Scientist: How does an antibody grip a patch of carboxylates and polar loops bordered by greasy helix side chains? The target is a phosphocarrier of the HPr family from Halobacteria.

Target sequence: MERTVTVVPEAGLHARPASKLVQTANRFDADVSIGRANDGDDGLVRADSMLSVSGLNVGHGESVRVVAEGAEAADALDAVCDLLTSEVEEGKESESDDTESADDGGDPT

Starting Fv, with each chain numbered sequentially: VH: EVQLQQSGAELVRPGASVKLSCTASGFTITKLNIHWVKQRPEQGLEWIGRILVSNGRTEYDPSFQGKATITADTSSNTAYLELSSLTSEDTAVYYCTRKASVGGELRIYWGQGTSVTVSS VL: DIQMTQSPASLSASVGETVTITCRASGNIFNLLAWYQQKQGKSPQLLVYNADELADGVPSRFSGSGSGTQYSLKINSLQPEDFGSYYCQHQVENYRMTFGGGTKLEVK

Predicted structure:
């Protein structure tokens, strides 16, 4: 069972969004694969592979094909595709929210 | 009642083969991923492999290639693990396991385990 | 392959103590880490998944944390039923379940 969606978040599918996708797919009893819409079956990678998913280099506005097999394939497709098409997570979190501890005394020993 | 019921204990000789069963109760295995895990006495857990029952696709840990064969029979609602050319290193408890998303929460169901003892 | 190193291999503690068990991965596992409890003679049971999400029915004295290559399971105020073995596990490649070597938690 499969679905093609356009990636909505501005961040696309790089390392951090890819890890969220893998975490989401891994909650279900389903074999999930993803690829660029025009790359055919040879372009599909397993959604349990962080390196392969991030290596797709999918950006905002690009179309992806999501393929799922197994008992929870429909639920896995819904969850993965909702993640890919959700504008709710705009990435308004500043990179500065994860500031390094300034109180290390300047000596890591 | 959702259960994975495994076959009983096996005492076998070196060089023989054994076929362990894992029968689903309260659900069907037709579309499930069924995993097999080995635990030797006083040791940790080792993943053997899995089968996607709907299409028969299998994956094995490289250390179990040629040792283990995973199959399923949807008519009996049963998955199988066959172990060949048994040695003392195959003495272990073998578990079948599956996952499910229940009410949005991850659940992992384990069989009770099957003890295999390889003795000369 | 990403390997898991679990420590300590064994741990003695008293009821009421707080203990921490650690898993280190040989590469980034992106919080795709689970913790299991196994009591003597029983099947493993899921405690935590995705590094910090408690499984249904698990007491709140259990908590998971970590990121990248370093992860921990913390048990606050140990109860008698908490003694047994604990395993971490990741599933970041090929549907493979990769387990740590385990920690045996024994009563002091």
């Amino acid at each position: 069972m499969e679905r093609t969606v356009t990636v909505v978040p501005e961040a696309g599918l790089h390392a951090r969004p890819a890890s969220k996708l893998v975490q989401t797919a891994n909650r279900f009893d389903a074999d999930v694969s993803i690829g660029r819409a025009n790359d055919g079956d040879d372009g599909l990678v397993r959604a349990d592979s962080m390196l392969s998913v991030s290596g797709l280099n999918v950006g905002h506005g690009e179309s992806v094909r999501v393929v799922a097999e197994g008992a929870e394939a429909a639920d896995a497709l819904d969850a993965v595709c909702d993640l890919l098409t959700s504008e709710v997570e705009e990435g308004k979190e500043s990179e500065s929210d994860d500031t390094e501890s300034a109180d290390d005394g300047g000596d890591p020993t | 009642e959702v259960q994975l019921q495994q076959s009983g204990a096996e005492l076998v000789r070196p060089g023989a083969s054994v076929k362990l069963s894992c029968t689903a109760s309260g659900f069907t295995i037709t579309k499930l991923n069924i995993h097999w895990v080995k635990q030797r006495p006083e040791q940790g857990l080792e993943w053997i492999g899995r089968i996607l029952v709907s299409n028969g696709r299998t994956e094995y840990d490289p250390s179990f290639q040629g040792k283990a064969t995973i199959t399923a029979d949807t008519s009996s609602n049963t998955a199988y693990l066959e172990l060949s050319s048994l040695t003392s290193e195959d003495t272990a408890v073998y578990y079948c396991t599956r996952k499910a998303s229940v009410g949005g929460e991850l659940r992992i169901y384990w069989g009770q385990g099957t003890s295999v003892t390889v003795s000369s | 392959d990403i390997q898991m190193t679990q420590s300590p291999a064994s741990l003695s503690a008293s009821v009421g103590e707080t203990v921490t068990i650690t898993c280190r991965a040989s590469g980034n596992i992106f919080n795709l880490l689970a913790w299991y409890q196994q009591k003597q003679g029983k099947s493993p049971q899921l405690l935590v998944y995705n590094a910090d999400e408690l499984a249904d029915g698990v007491p709140s004295r259990f908590s998971g944390s970590g990121s990248g290559t370093q992860y921990s399971l913390k048990i606050n105020s140990l109860q008698p039923e908490d003694f047994g073995s604990y395993y971490c596990q990741h599933q970041v490649e090929n549907y493979r379940m990769t387990f740590g070597g385990g920690t045996k938690l024994e009563v002091k």

Colleague: Polar groups that give up water need partners in return. Every structure and binding change here is computed from modelled interfaces, and none is measured.

Scientist: Would a candidate with light-chain F30H and Y95K bind weaker or stronger than the starting design?

Colleague: Far weaker, by prediction. His30 keeps target Met50 but loses Phe30's packing on Ser19. Lys95 pairs with target Asp48, but gives up Tyr95's contact with Asp31 and sits near positively charged Arg46. Either replacement could be responsible.

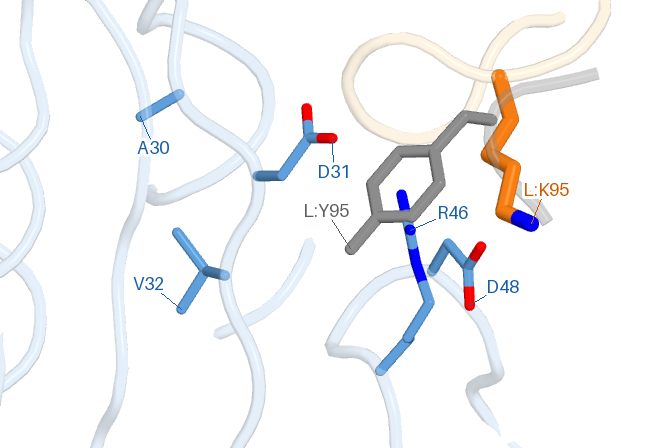
Light-chain Y95K near target Asp31, Arg46 and Asp48, with the old side chain gray, the new one orange and target residues blue. Only one of the repeated predictions is pictured each time, with dashes for its possible hydrogen bonds; the description keeps to bonds found in a majority of the models.

Scientist: If I introduce heavy-chain S101F, does binding go down?

Colleague: Yes, predicted binding drops sharply. Phe101 keeps serine's contacts with target Phe28 and Glu72 and adds Arg27, but the pose shifts and light-chain Phe30 leaves target Ser19. The ring may be too bulky here.

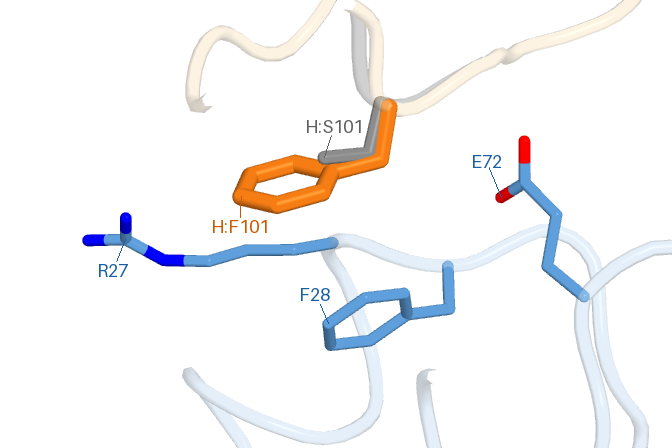
Heavy-chain S101F near target Arg27, Phe28 and Glu72, with the old binder laid onto the new pose.

Scientist: Heavy-chain L32A: good idea or bad?

Colleague: Good, as predicted affinity rises. Both residues only graze target Asp29 and Ala71, but heavy-chain Arg98 gains a salt bridge to Asp29. Perhaps the smaller side chain lets neighboring loops settle differently. This becomes the parent.

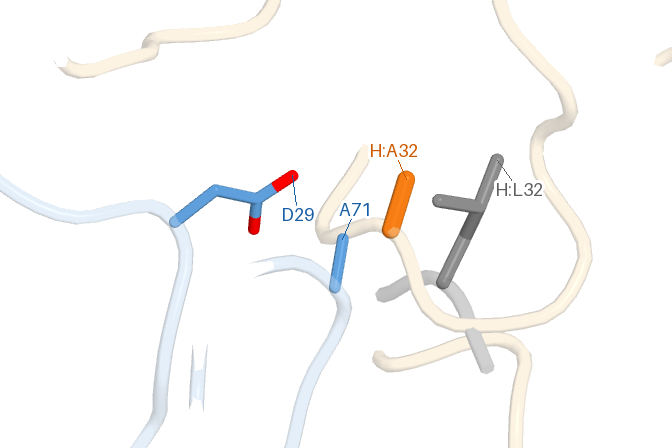
Heavy-chain L32A near target Asp29 and Ala71.

Scientist: Would heavy-chain S101Y bind weaker or stronger than this parent?

Colleague: Much weaker, the model says. Like phenylalanine, tyrosine adds packing on target Arg27, while heavy-chain Arg57 loses its salt bridge to target Glu69. Bulk again seems the likely trouble.

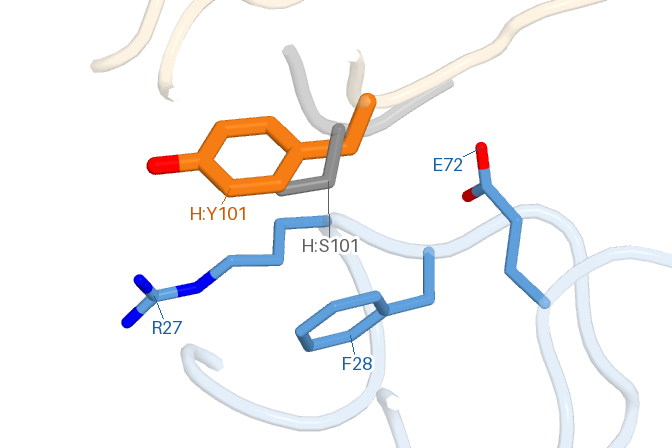
Heavy-chain S101Y near target Arg27, Phe28 and Glu72.

Scientist: Does binding fall with heavy-chain A32Y plus light-chain E93V?

Colleague: Yes, steeply in the prediction. Tyr32 packs against target Asp29 and Ala71, but heavy-chain Arg98 loses its bridge to Asp29. Val93, like the glutamate before it, hardly reaches the target. Crowding at position 32 is plausible, though unproven in this pair.

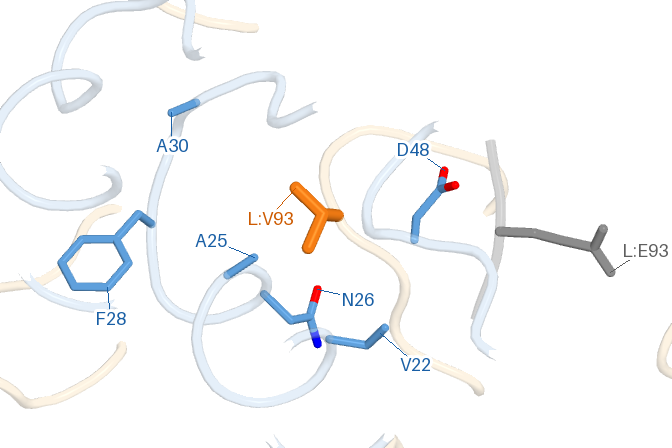
Light-chain E93V near target Asn26 and Asp48, with the old binder laid onto the new pose.

Scientist: Is heavy-chain R50E a good idea?

Colleague: A bad one, since computed binding drops. Arg50 lies near target Arg46, a like charge, but bridges to Asp31. Glu50 gives up that bridge and scarcely reaches Arg46, and heavy-chain Glu59 loses its own pairing with Arg46. The arginine apparently supports a wider charge network.

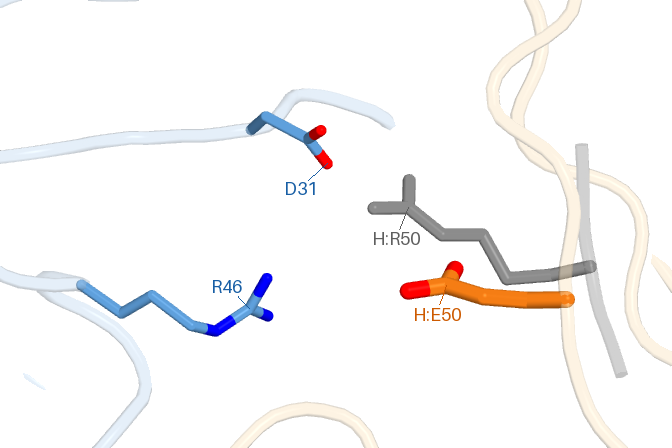
Heavy-chain R50E near target Asp31 and Arg46.

Scientist: Weaker or stronger with heavy-chain K99N and light-chain N50D?

Colleague: Far weaker, most likely. In the parent, Lys99 hydrogen-bonds to the backbone of target Asn26 and lies against Phe28 and Asp29, while Asn50 touches Gln23. The candidate has no reliable modelled pose. Making the binder more negative may suit this acidic surface poorly.

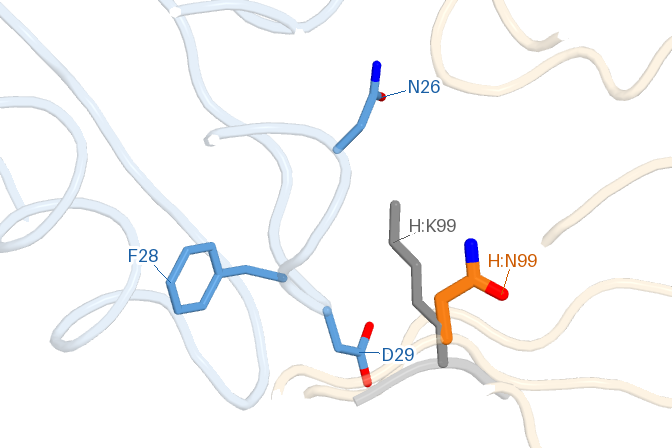
Heavy-chain K99N near target Asn26, Phe28 and Asp29.

Scientist: If I introduce light-chain F30Y, does binding go down?

Colleague: No, it is predicted to hold steady. A backbone hydrogen bond with target Ser19 goes, but either ring rests on Met50, which may matter more. The parent stays.

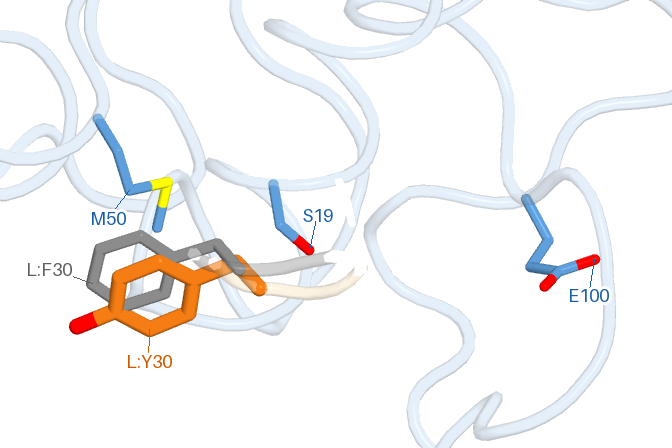
Light-chain F30Y near target Ser19 and Met50.

Scientist: Heavy-chain N33K with K99D: good or bad?

Colleague: Bad, with a large predicted loss. The pair removes Asn33's hydrogen bonds to target Asp29 and Asp31 and reverses the charge that lay beside Asp29. No trustworthy pose emerges, so the two effects cannot be separated.

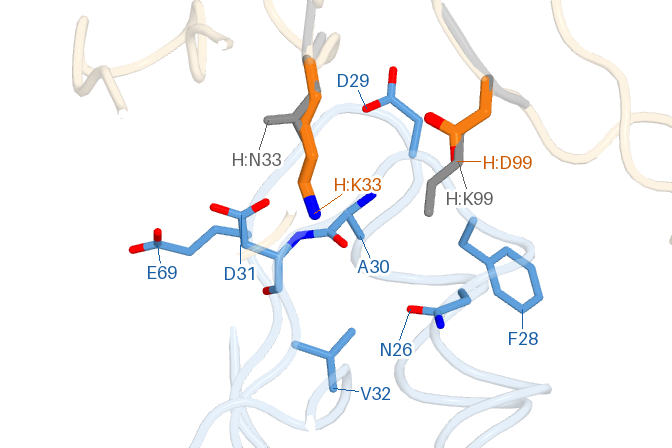
Heavy-chain N33K and K99D near target Asn26, Asp29 and Asp31, with the candidate laid onto the parent's pose.

Scientist: Would light-chain N94G with Y95P bind weaker or stronger?

Colleague: Stronger, by prediction. Pro95 gives up most of tyrosine's packing on target Asp31, Arg46 and Asp48, while Gly94 bonds backbone to backbone with Asp48. Light-chain Val92 gains a similar bond with target Met50, and light-chain Glu93 hydrogen-bonds to Ser49 and the Leu51 backbone. Flexible glycine beside rigid proline may reshape the loop to fit. Both carry forward.

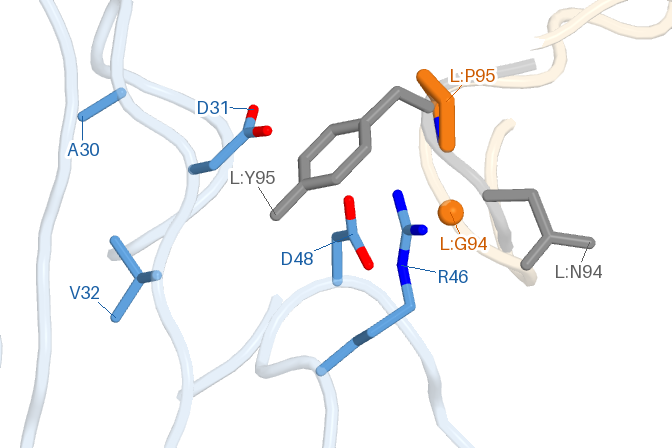
Light-chain N94G and Y95P near target Asp31, Arg46 and Asp48.

Scientist: Does binding drop with heavy-chain N55R and light-chain Q91K?

Colleague: No, predicted binding goes up. Arg55 turns a hydrogen bond with target Glu69 into a salt bridge. Where Gln91 only brushed target Asn26, Lys91 hydrogen-bonds to it and pairs with Asp48. Both put positive charge beside a carboxylate, though their shares of the gain are unknown. This is the new parent.

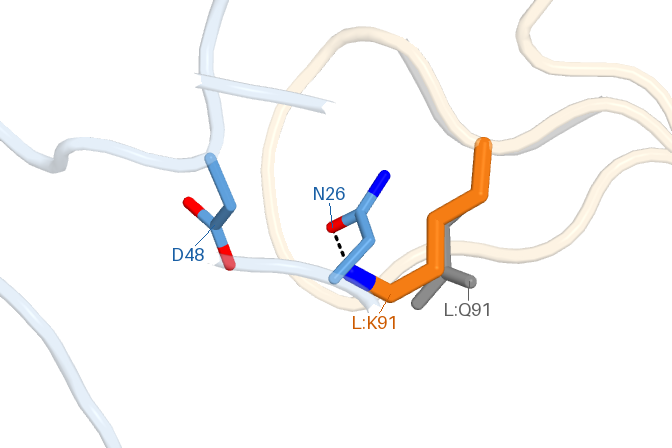
Light-chain Q91K near target Asn26 and Asp48.

Scientist: Is light-chain K91W a good idea or a bad one?

Colleague: Bad, as modelled affinity falls. Tryptophan still packs on target Asn26 but loses the hydrogen bonds and the Asp48 bridge, and heavy-chain Lys99 loses its hold on target Phe28 and Asp29. Lysine's charged tip seems to suit this polar spot better.

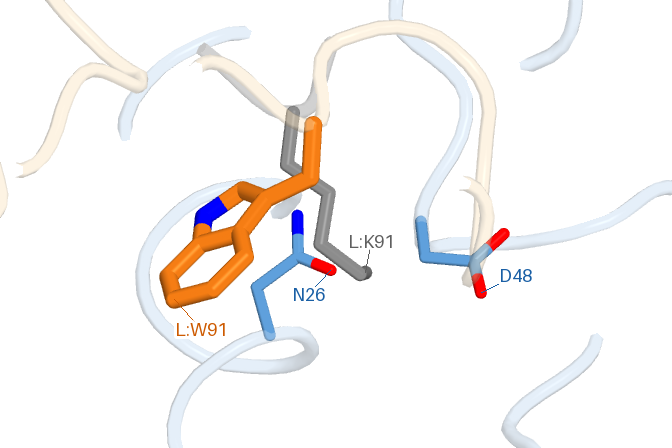
Light-chain K91W near target Asn26 and Asp48.

Scientist: Weaker or stronger with light-chain V92I and E93G?

Colleague: Probably neither, with predictions roughly equal. Ile92 keeps the backbone bond to target Met50. Gly93 drops glutamate's hydrogen bonds to target Ser49 and Leu51, and the contacts don't explain why that costs so little. The parent stays.

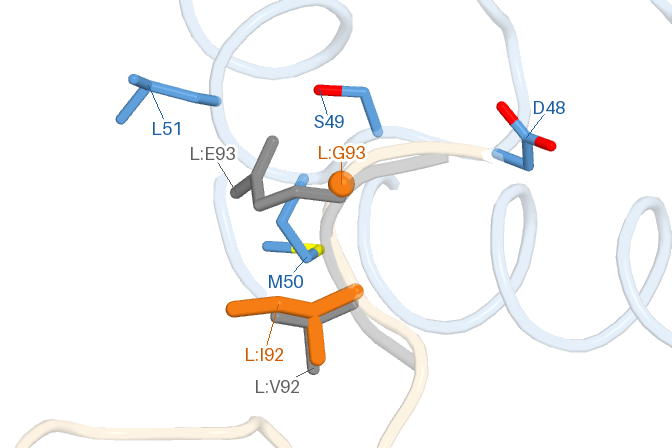
Light-chain V92I and E93G near target Ser49, Met50 and Leu51.

Scientist: If I introduce heavy-chain G104A, does binding go down?

Colleague: No, computed binding holds about level. Glycine's backbone hydrogen bond to target Arg27 gives way to a glancing contact, so that bond appears dispensable. The parent is unchanged.

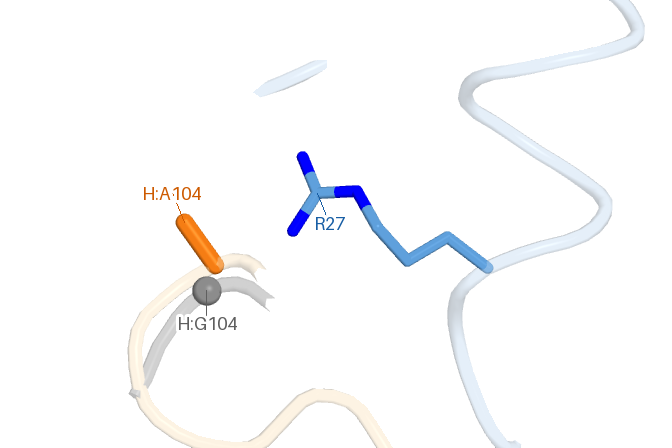
Heavy-chain G104A near target Arg27.

Scientist: And restoring the original residues with heavy-chain A32L and light-chain G94N, good or bad?

Colleague: Bad, and predicted binding falls a long way. Asn94 trades glycine's backbone pairing with target Asp48 for other bonds to Asn26, Arg46 and Asp48. Leu32 still barely reaches the target, and heavy-chain Arg98 loses target Asp29, as it does with Tyr32. That fits a need for room at position 32, though Asn94 may contribute.

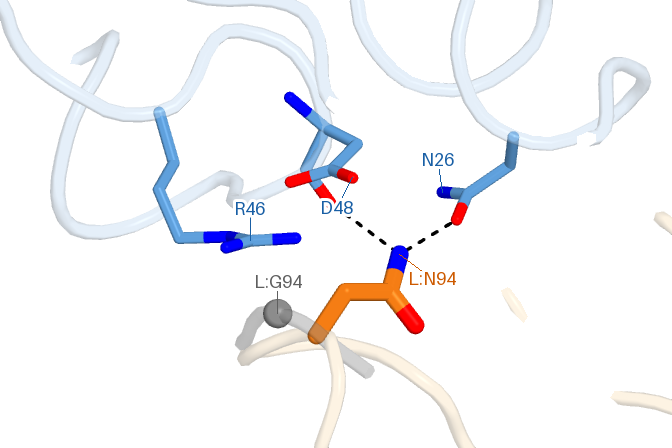
Light-chain G94N near target Asn26, Arg46 and Asp48.

Scientist: Would heavy-chain S101A bind weaker or stronger?

Colleague: About the same, by prediction. Alanine keeps the packing on target Arg27 and Phe28 and the backbone bond to Glu72. Small size seems to matter more than the hydroxyl. The parent keeps serine.

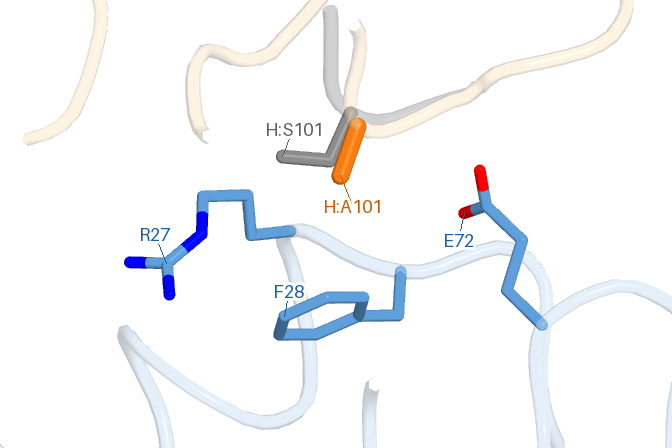
Heavy-chain S101A near target Arg27, Phe28 and Glu72.

Scientist: Which design comes out best?

Colleague: The one carrying heavy-chain L32A and N55R with light-chain Q91K, N94G and Y95P. Its interface is confidently modelled, and it is predicted to bind far better than the start.

Final sequences: VH: EVQLQQSGAELVRPGASVKLSCTASGFTITKANIHWVKQRPEQGLEWIGRILVSRGRTEYDPSFQGKATITADTSSNTAYLELSSLTSEDTAVYYCTRKASVGGELRIYWGQGTSVTVSS VL: DIQMTQSPASLSASVGETVTITCRASGNIFNLLAWYQQKQGKSPQLLVYNADELADGVPSRFSGSGSGTQYSLKINSLQPEDFGSYYCQHKVEGPRMTFGGGTKLEVK

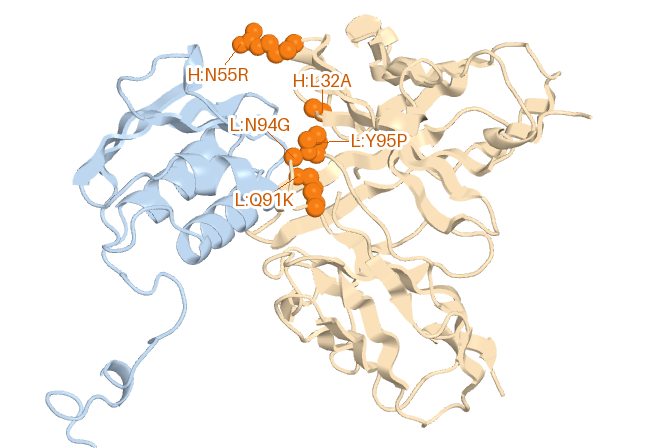
The final complex, with the target pale blue, the binder pale orange and side chains that differ from the start as orange spheres.

Scientist: So what does this target want from a binder?

Colleague: The predictions favor positive charges facing its carboxylates: heavy-chain Arg98 at Asp29, Arg50 and Arg57 at Asp31, Arg55 and Arg57 at Glu69, and light-chain Lys91 at Asp48. Heavy-chain Asn33 and Lys99 supply hydrogen bonds along the target's Asn26 to Asp31 stretch, and heavy-chain Glu59 answers target Arg46.

They also favor small residues at heavy-chain 32 and 101, light-chain Gly94 and Pro95 together for backbone pairing around target Asp48 to Met50, and phenylalanine or tyrosine at light-chain 30 against Met50. They argue against aromatic rings at heavy-chain 101 or light-chain 91, an acid at heavy-chain 50 and, less certainly, bulk at heavy-chain 32 or giving up heavy-chain Lys99. Extra contact alone is a poor guide, since it can come at the expense of neighboring salt bridges.